# Side-chain preferences of a minibinder against an Actinomycetes DUF4158 domain-containing protein

The target, a DUF4158 domain-containing protein from Actinomycetes, is modelled with this sequence: MTSIERTAYPRFKRLITARELHLFFAPTREEAAWAAERMDSDGHQLALLLALKSYQRMGRFPKPDEYPEMVVDFVRRTVELPEGTLPLYEPGRTAERQRTEVRQRVGTKYKQSQARQIAEAAIRKEAASKNRPADLINIALEKVVAAGLELPAFSTLDTMTSTIRTEVNT

The starting design is a 70-residue minibinder: QTVIVDENKPDNIKIPPGKSKTYIIPLYKSPGGWAANMLINRAEYEYPDYEIIEKIEGDKIIIFLKPKKQ

Predicted structure:
Amino acid sequence: MTSIERTAYPRFKRLITARELHLFFAPTREEAAWAAERMDSDGHQLALLLALKSYQRMGRFPKPDEYPEMVVDFVRRTVELPEGTLPLYEPGRTAERQRTEVRQRVGTKYKQSQARQIAEAAIRKEAASKNRPADLINIALEKVVAAGLELPAFSTLDTMTSTIRTEVNT
Amino acid sequence: QTVIVDENKPDNIKIPPGKSKTYIIPLYKSPGGWAANMLINRAEYEYPDYEIIEKIEGDKIIIFLKPKKQ
Repeated sequence: MTSIERTAYPRFKRLITARELHLFFAPTREEAAWAAERMDSDGHQLALLLALKSYQRMGRFPKPDEYPEMVVDFVRRTVELPEGTLPLYEPGRTAERQRTEVRQRVGTKYKQSQARQIAEAAIRKEAASKNRPADLINIALEKVVAAGLELPAFSTLDTMTSTIRTEVNT
Repeated sequence: QTVIVDENKPDNIKIPPGKSKTYIIPLYKSPGGWAANMLINRAEYEYPDYEIIEKIEGDKIIIFLKPKKQ
């Protein structure tokens, strides 16, 4: 089991500076208007904006429990949503619509099968020459990003790497 | 030393002891800053004794890696 912290897999930093918040997590006026047009409640607007800024920064959608409170607070304040507004991460149709809206705005292709095939090929090509699972995962990430595709889940890459390493070494 | 990131070539993050390194990532090549995020994450685990500074200047993300004071 490879630790995500020992890979390049995109994620929130442990310590997020005010500069990082302003550079990457500040919704523009246009982004705030886009969210308000698409969601009819403050909580859904906040969740959509968090998904947008995170997707722009990381190429994936974080789980609800991954969002640091300071990022949530910063986005809420920046777009002037009421104090105490909580992001509504409702599973199902709403979450799927939010993800679809974000993907369409950013223009990233979401082809899960193709992304997995690219990652697998990259790992297989390097598995005999690279001993560390993290190095194989990082190569797979580079190839998926170069193809312009949304990232597979970390657990998918970790499992794929473990399986291929076992096949090559036995 | 200064490296301009090319998404068609793997980024090799090797820094001679005691030296600093600067990465420049044109925003048109990584519009969401994905390359910068991945680079920072690699640097954090490969060089835990380094300070990492990320900034935007015009159409570029600049990542500066320098040894922490000790």

The site on the target combines an N-terminal loop (Glu5 to Lys13), a helix bearing Glu20, Leu23 and Phe24, the segment from Tyr55 to Gly59, and a helical stretch from Asn138 to Ala146. The binder engages it mainly through its first helix, while its strands reach toward target Leu23 and Phe24.

All structures and binding effects described here are computed rather than measured. Each mutant is built from the incumbent, the best design so far, and ranked against it.

## 1. W34V+I40V

Both mutations shrink side chains on the binder helix. Trp34 hydrogen-bonds to the backbone of target Tyr55 and Gln56 and lies against Arg57, Met58, Gly59, Thr108, Val145 and Leu149; Ile40 touches target Lys13.

The mutant is a better predicted binder and becomes the incumbent. Val34 retains only target Met58 and Val145, and Val40 still meets Lys13. Binder Asn37 and Asn41 gain contacts with target Arg57 and Lys13, respectively. Less bulk may let the helix settle more comfortably, although neither mutation can be credited alone.

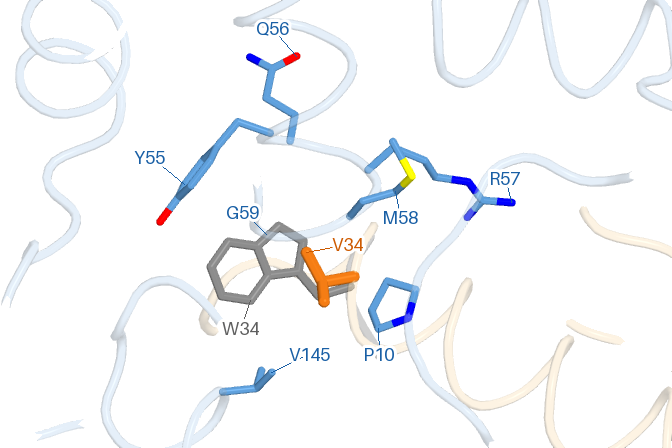
W34V, with the old side chain in gray, the new one in orange, and target residues including Gln56, Met58 and Val145 in blue. Throughout, dashed lines are the polar contacts of just the one model drawn; a bond that most other predictions lack is treated as absent in the text.

## 2. E7P+G33Y

Glu7, in a binder loop, only grazes target Ala146, while helical Gly33 makes a backbone hydrogen bond to target Arg57.

The modelled interaction is essentially unchanged, and neither mutation is kept. Tyr33 preserves the bond and reaches target Phe24, while Pro7 remains peripheral. The two mutations could each be neutral, or their effects could cancel.

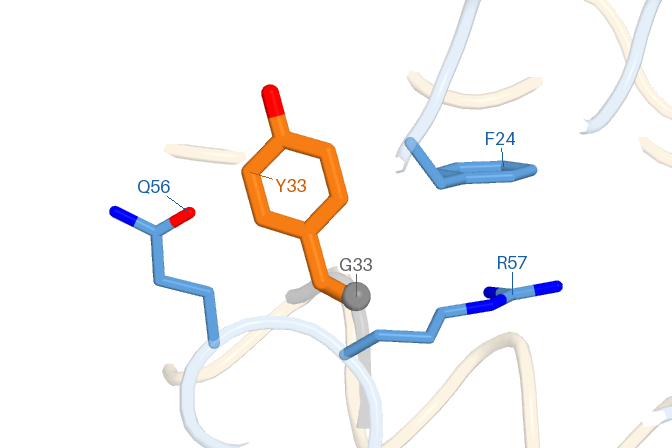
G33Y beside target Phe24, Gln56 and Arg57.

## 3. I56V

Ile56, on the binder's third strand, rests against target Leu23. Shortening it to valine is predicted to be harmless but brings no gain, so the incumbent stays. Val56 still reaches Leu23, which suggests that either branched hydrophobic side chain is adequate.

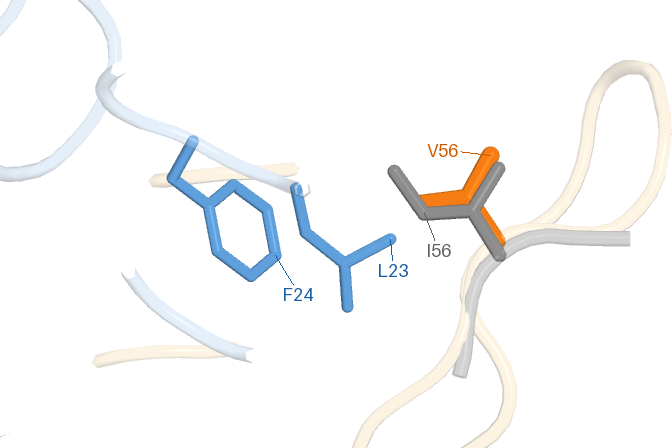
I56V near target Leu23 and Phe24.

## 4. V34E

Glutamate replaces binder Val34, which touches target Met58 and Val145. Predicted binding is about the same, and valine is retained. Glu34 meets the same two residues, perhaps through its methylene groups with the charge left exposed. Binder Val40 and Asn41 lose their contacts with target Lys13 at no evident net cost.

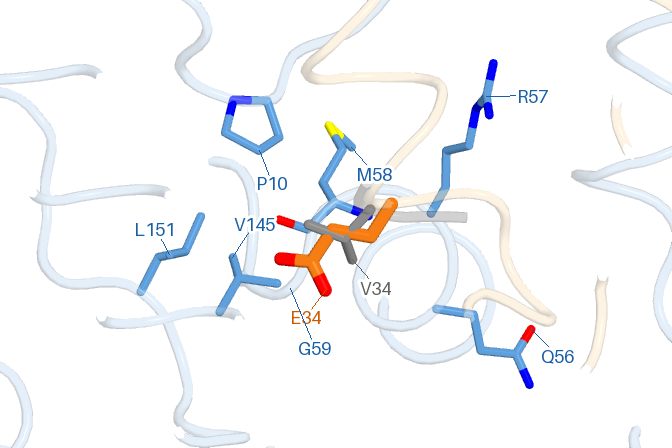
V34E among target residues including Met58, Gly59 and Val145.

## 5. N37L+Y45A

On the binder helix, Asn37 touches target Pro10 and Arg57 and hydrogen-bonds to the backbone of Arg11 and Arg57. Tyr45 lies along target Arg6 and Thr7 and bonds to Asn138.

Replacing both is computed to be neutral, leaving the incumbent in place. Leu37 keeps the packing without the hydrogen bonds, and Ala45 scarcely reaches target Glu5 and Arg6. The lost bonds may be worth little more than those the same groups would make with water.

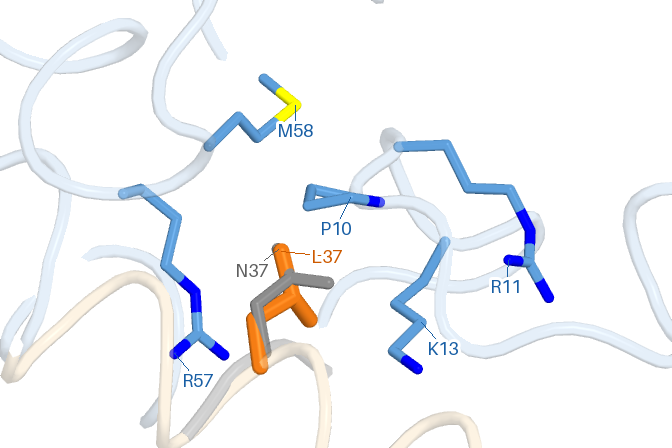
N37L with target Pro10, Arg11 and Arg57.

## 6. M38V+R42S

Binder Met38 sits among target Ala8, Pro10, Leu141 and Val145. One helical turn along, Arg42 touches target Ala8 and Asn138 and forms a salt bridge with Glu142.

There is neither a predicted gain nor a loss, and the pair is not carried forward. Val38 reaches only target Pro10, and Ser42 is nearly out of contact. New interactions may compensate, including a backbone hydrogen bond from binder Val34 to target Gln56 and a salt bridge from binder Glu44 to target Lys13.

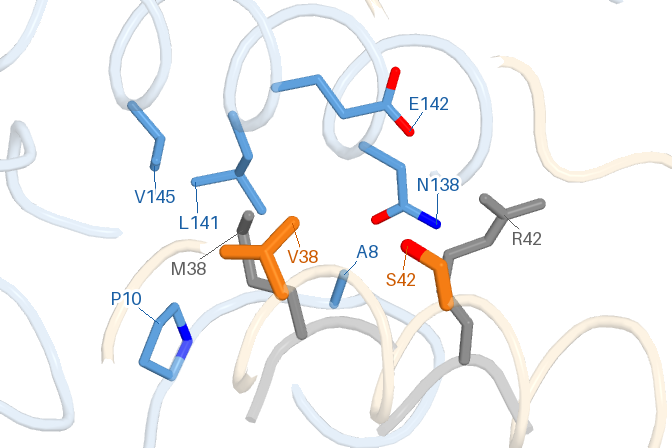
M38V+R42S opposite target Ala8, Pro10, Leu141 and Glu142.

## 7. A36R+E54K

Ala36, on the binder helix, is at the edge of contact with target Arg57. Glu54, on the third strand, forms a salt bridge with that arginine, touches target Phe24 and lies near the similarly charged Glu20.

The combination is computed to be unfavorable and is set aside. Lys54 pairs with target Glu20, but the bridge to Arg57 is gone and Arg36 places a positive charge beside it. Giving Arg57 a repulsive neighbor in place of a partner plausibly explains the loss, though each mutation's share is unknown.

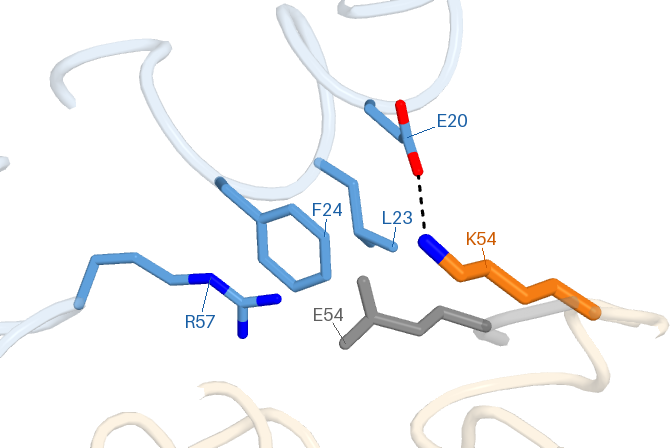
E54K with target Glu20, Phe24 and Arg57.

## 8. N37S+N41S

Serines replace two helical asparagines. Asn37 bonds to the target backbone at Arg11 and Arg57; Asn41 does so at Ala8 and Tyr9 and also bonds to Lys13.

The modelled interaction holds steady, and the incumbent is unchanged. Ser37 touches target Arg57, while Ser41 lies against Ala8 and Arg11 and hydrogen-bonds to the latter. The target loop appears to accept more than one arrangement of polar partners.

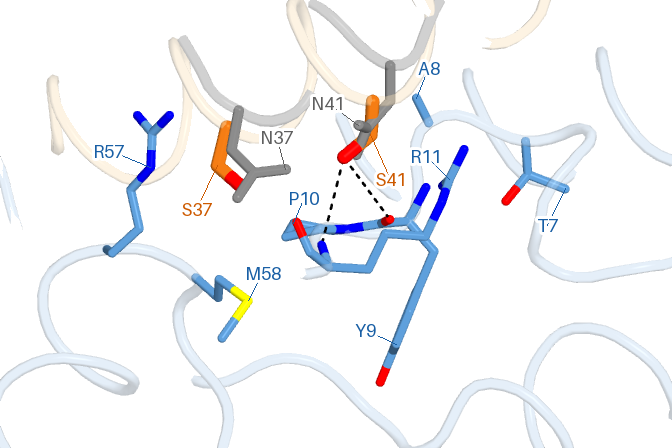
N37S+N41S alongside target Ala8, Tyr9, Arg11 and Arg57.

## 9. G33Y

Tyrosine now replaces Gly33 with no accompanying mutation. The glycine's only contact is its backbone hydrogen bond to target Arg57.

This mutation is predicted to be helpful and joins the incumbent. Tyr33 keeps the bond and adds packing against target Phe24, the likely source of the gain. Its neutral showing in mutant 2 suggests that E7P offsets the benefit.

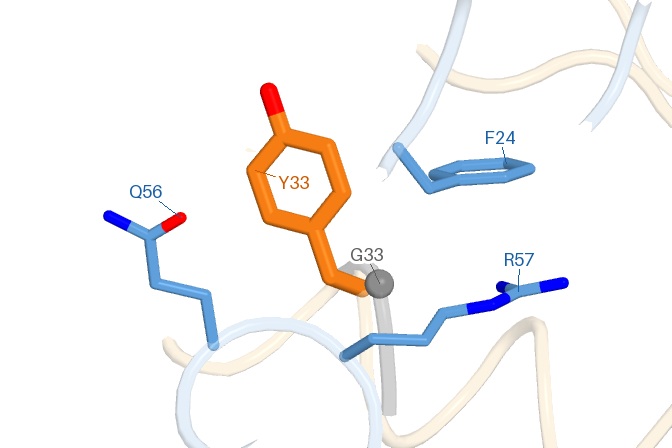
G33Y with target Phe24, Gln56 and Arg57 around it.

## 10. M38Y

Binder Met38, here touching target Ala8, Pro10, Leu141, Glu142 and Val145, becomes tyrosine. The modelled interaction gets weaker, so methionine stays. Tyr38 gains a hydrogen bond to the backbone of target Asn138 but loses Pro10 and Val145. A rigid ring probably follows this largely nonpolar surface less well than an aliphatic chain.

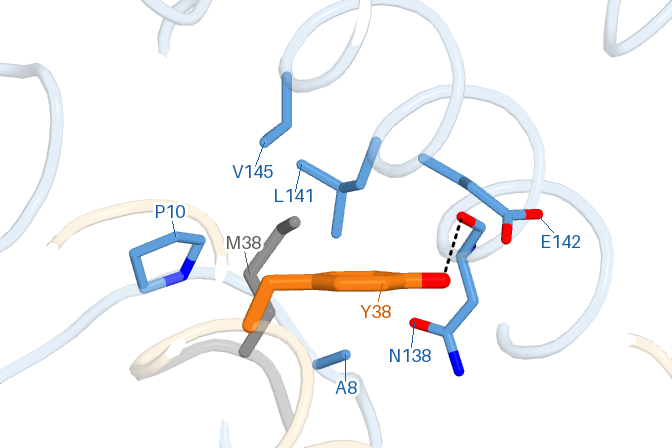
M38Y amid target Pro10, Asn138, Leu141 and Val145.

## 11. N37F+Y45K

Phenylalanine replaces Asn37, which bonds to the backbone of target Arg11 and Arg57. Lysine replaces Tyr45, which contacts target Arg6, Thr7 and Asn138.

The result is a large predicted loss, and both mutations are dropped. Phe37 spreads across target Pro10, Arg11, Lys13, Arg57 and Met58, while Lys45 touches Glu5. Binder Tyr33 and Asn41 lose their hydrogen bonds to target Arg57 and Ala8, respectively. The ring may displace the helix, or lysine may be ill suited near target Arg6; the pair cannot distinguish these explanations.

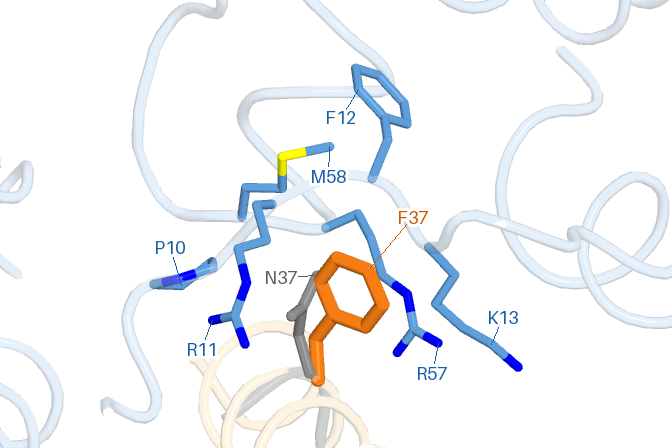
N37F with target Pro10, Arg11, Lys13, Arg57 and Met58.

## 12. R42I

Isoleucine replaces binder Arg42, which touches target Ala8 and Asn138 and pairs with Glu142. The exchange is predicted to be harmless, though it is not adopted. Ile42 keeps only Ala8, while the binder's own Pro10 comes against target Glu142. As in mutant 6, the salt bridge appears dispensable.

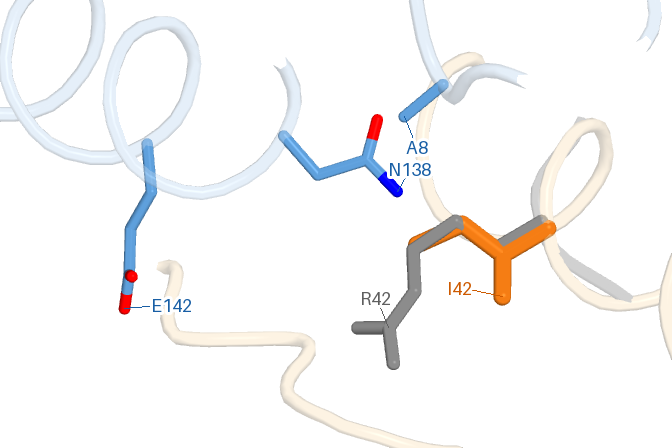
R42I facing target Ala8, Asn138 and Glu142.

## 13. D11L

Asp11, a binder loop residue in marginal contact with target Glu142, becomes leucine. The modelled interaction gets stronger, and this mutant takes over as incumbent. Leu11 hydrogen-bonds to Glu142 through its backbone. Because the bond does not involve the side chain, the benefit may come from removing a negative charge and letting the loop approach the glutamate.

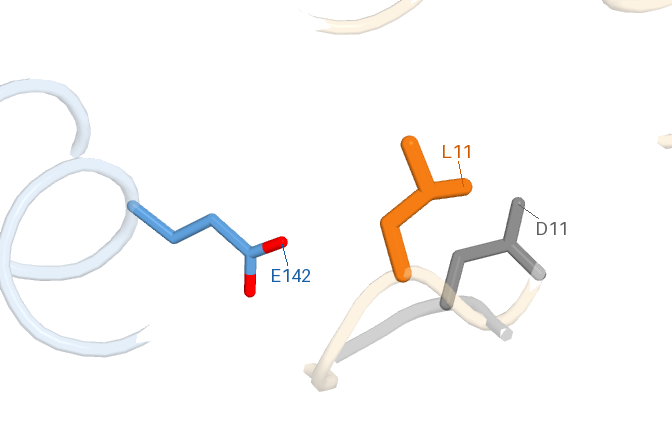
D11L next to target Glu142.

## 14. M38S

Serine replaces binder Met38 in its cluster of target Ala8, Pro10, Leu141 and Val145. The mutant is a poorer predicted binder and is discarded. Ser38 touches Ala8 and bonds to its backbone but leaves the other three. As with tyrosine, a new hydrogen bond seems not to repay the lost nonpolar packing.

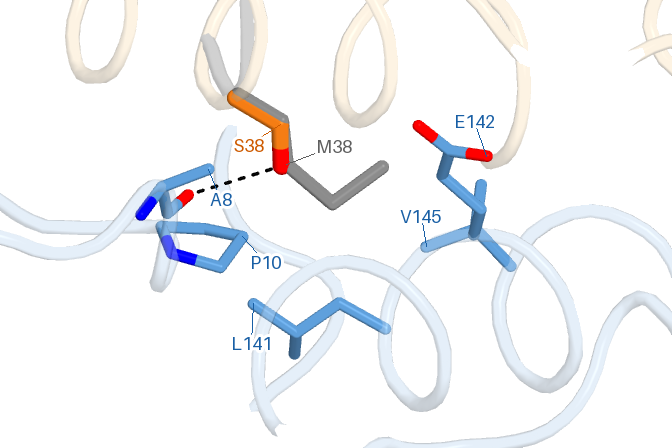
M38S with target Ala8, Pro10, Leu141 and Val145.

## 15. N37D+M38R

Two adjacent binder residues become charged. Asn37 touches target Pro10 and Arg57 and bonds to the Arg11 backbone, while Met38 covers the nonpolar cluster around target Leu141.

The pair is predicted to be very harmful, and the incumbent stands. The binder cannot be placed reliably on the target, so there are no contacts to explain the result. Burying charge would plausibly be costly, but neither mutation can be singled out.

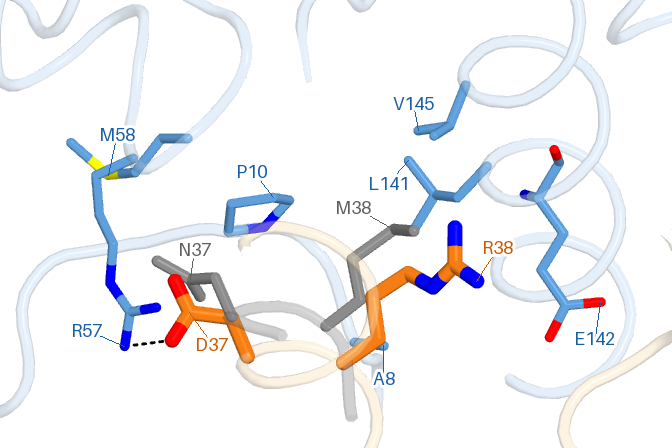
N37D+M38R with target Pro10, Arg57, Leu141 and Val145.

## 16. V34T+N37F

Threonine replaces Val34, which rests on target Met58 and Val145. Phenylalanine again replaces Asn37, the neighbor of target Pro10, Arg11 and Arg57.

Predicted binding is comparable to that of the incumbent, which is retained. Thr34 bonds to the backbone of target Gln56, Arg57 and Gly59, and Phe37 contacts Pro10, Arg11, Arg57 and Met58. The ring can therefore be accommodated. The contrast with mutant 11 could reflect threonine's bonds, the retained Tyr45 or the presence of Leu11.

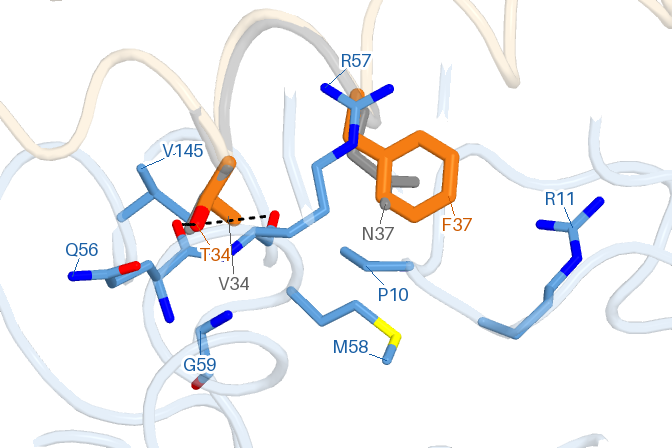
V34T+N37F near target Pro10, Gln56, Arg57 and Gly59.

## 17. Y45N

Binder Tyr45, which lies on target Arg6 and Thr7 and bonds to Asn138, becomes asparagine. The computed effect is negligible, and tyrosine remains. Asn45 touches target Arg6 and bonds to the backbone of Glu5 and Arg6, apparently trading one modest set of interactions for another.

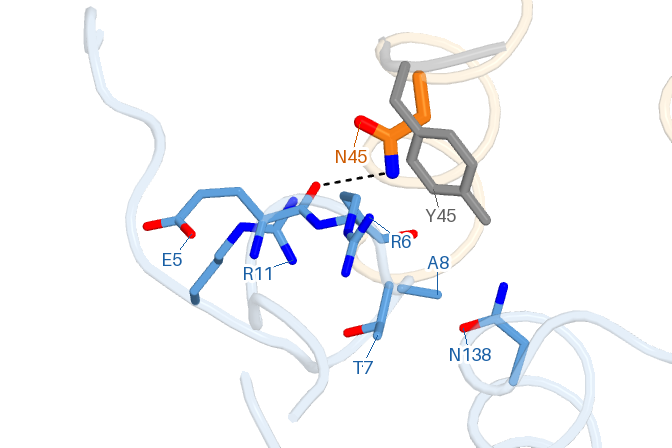
Y45N beside target Glu5, Arg6, Thr7 and Asn138.

## 18. Y45A

Alanine removes the ring and hydroxyl through which binder Tyr45 reaches target Arg6, Thr7 and Asn138. This truncation is also predicted to be harmless, without displacing the incumbent. Ala45 touches only Arg6, suggesting that tyrosine's wider contacts contribute little.

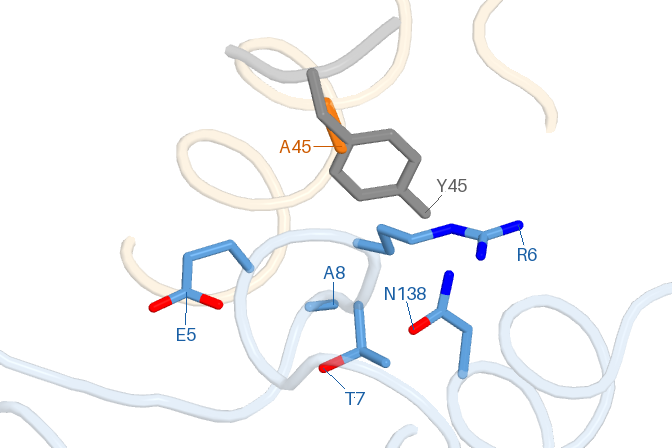
Y45A with target Arg6, Thr7 and Asn138.

## The highest-ranked design

The overall best is mutant 13, which carries D11L+G33Y+W34V+I40V and is a far better predicted binder than the start, with a confidently modelled interface. Its sequence is: QTVIVDENKPLNIKIPPGKSKTYIIPLYKSPGYVAANMLVNRAEYEYPDYEIIEKIEGDKIIIFLKPKKQ

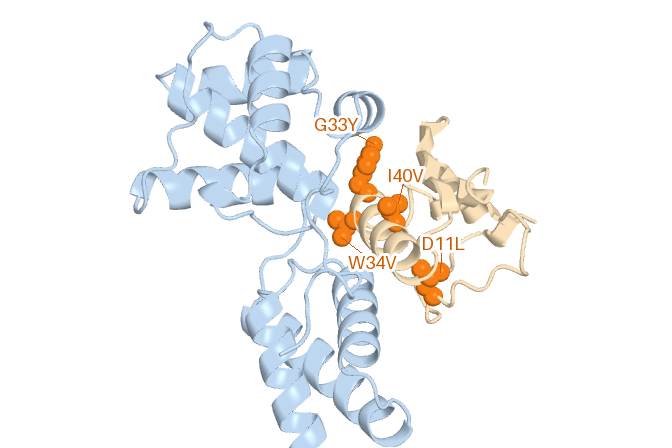
The whole final complex, with the target in pale blue, the binder in pale orange and the side chains that differ from the start as orange spheres.

## What the target wants from a binder

The predictions favor an interface carried by binder helix positions 33, 34, 37, 38 and 41. Tyrosine at 33, against target Phe24, is one of two individually supported gains. The other is leucine in place of aspartate at loop position 11, near target Glu142. Valines at 34 and 40 are favored as a pair over tryptophan and isoleucine, and position 34 also accepts glutamate or, alongside N37F, threonine.

Position 38 appears to need a nonpolar, non-aromatic side chain: methionine outranks tyrosine and serine, and valine is tolerated alongside R42S. Asparagines at 37 and 41 suit the target's loop backbone, although a pair of serines serves about as well. Positions 42 and 45 are more permissive, and 56 takes isoleucine or valine.

The predictions argue against charging 37 and 38 together, combining Phe37 with Lys45, and making both 36 and 54 positive near target Arg57, where Glu54 supplies a complementary charge.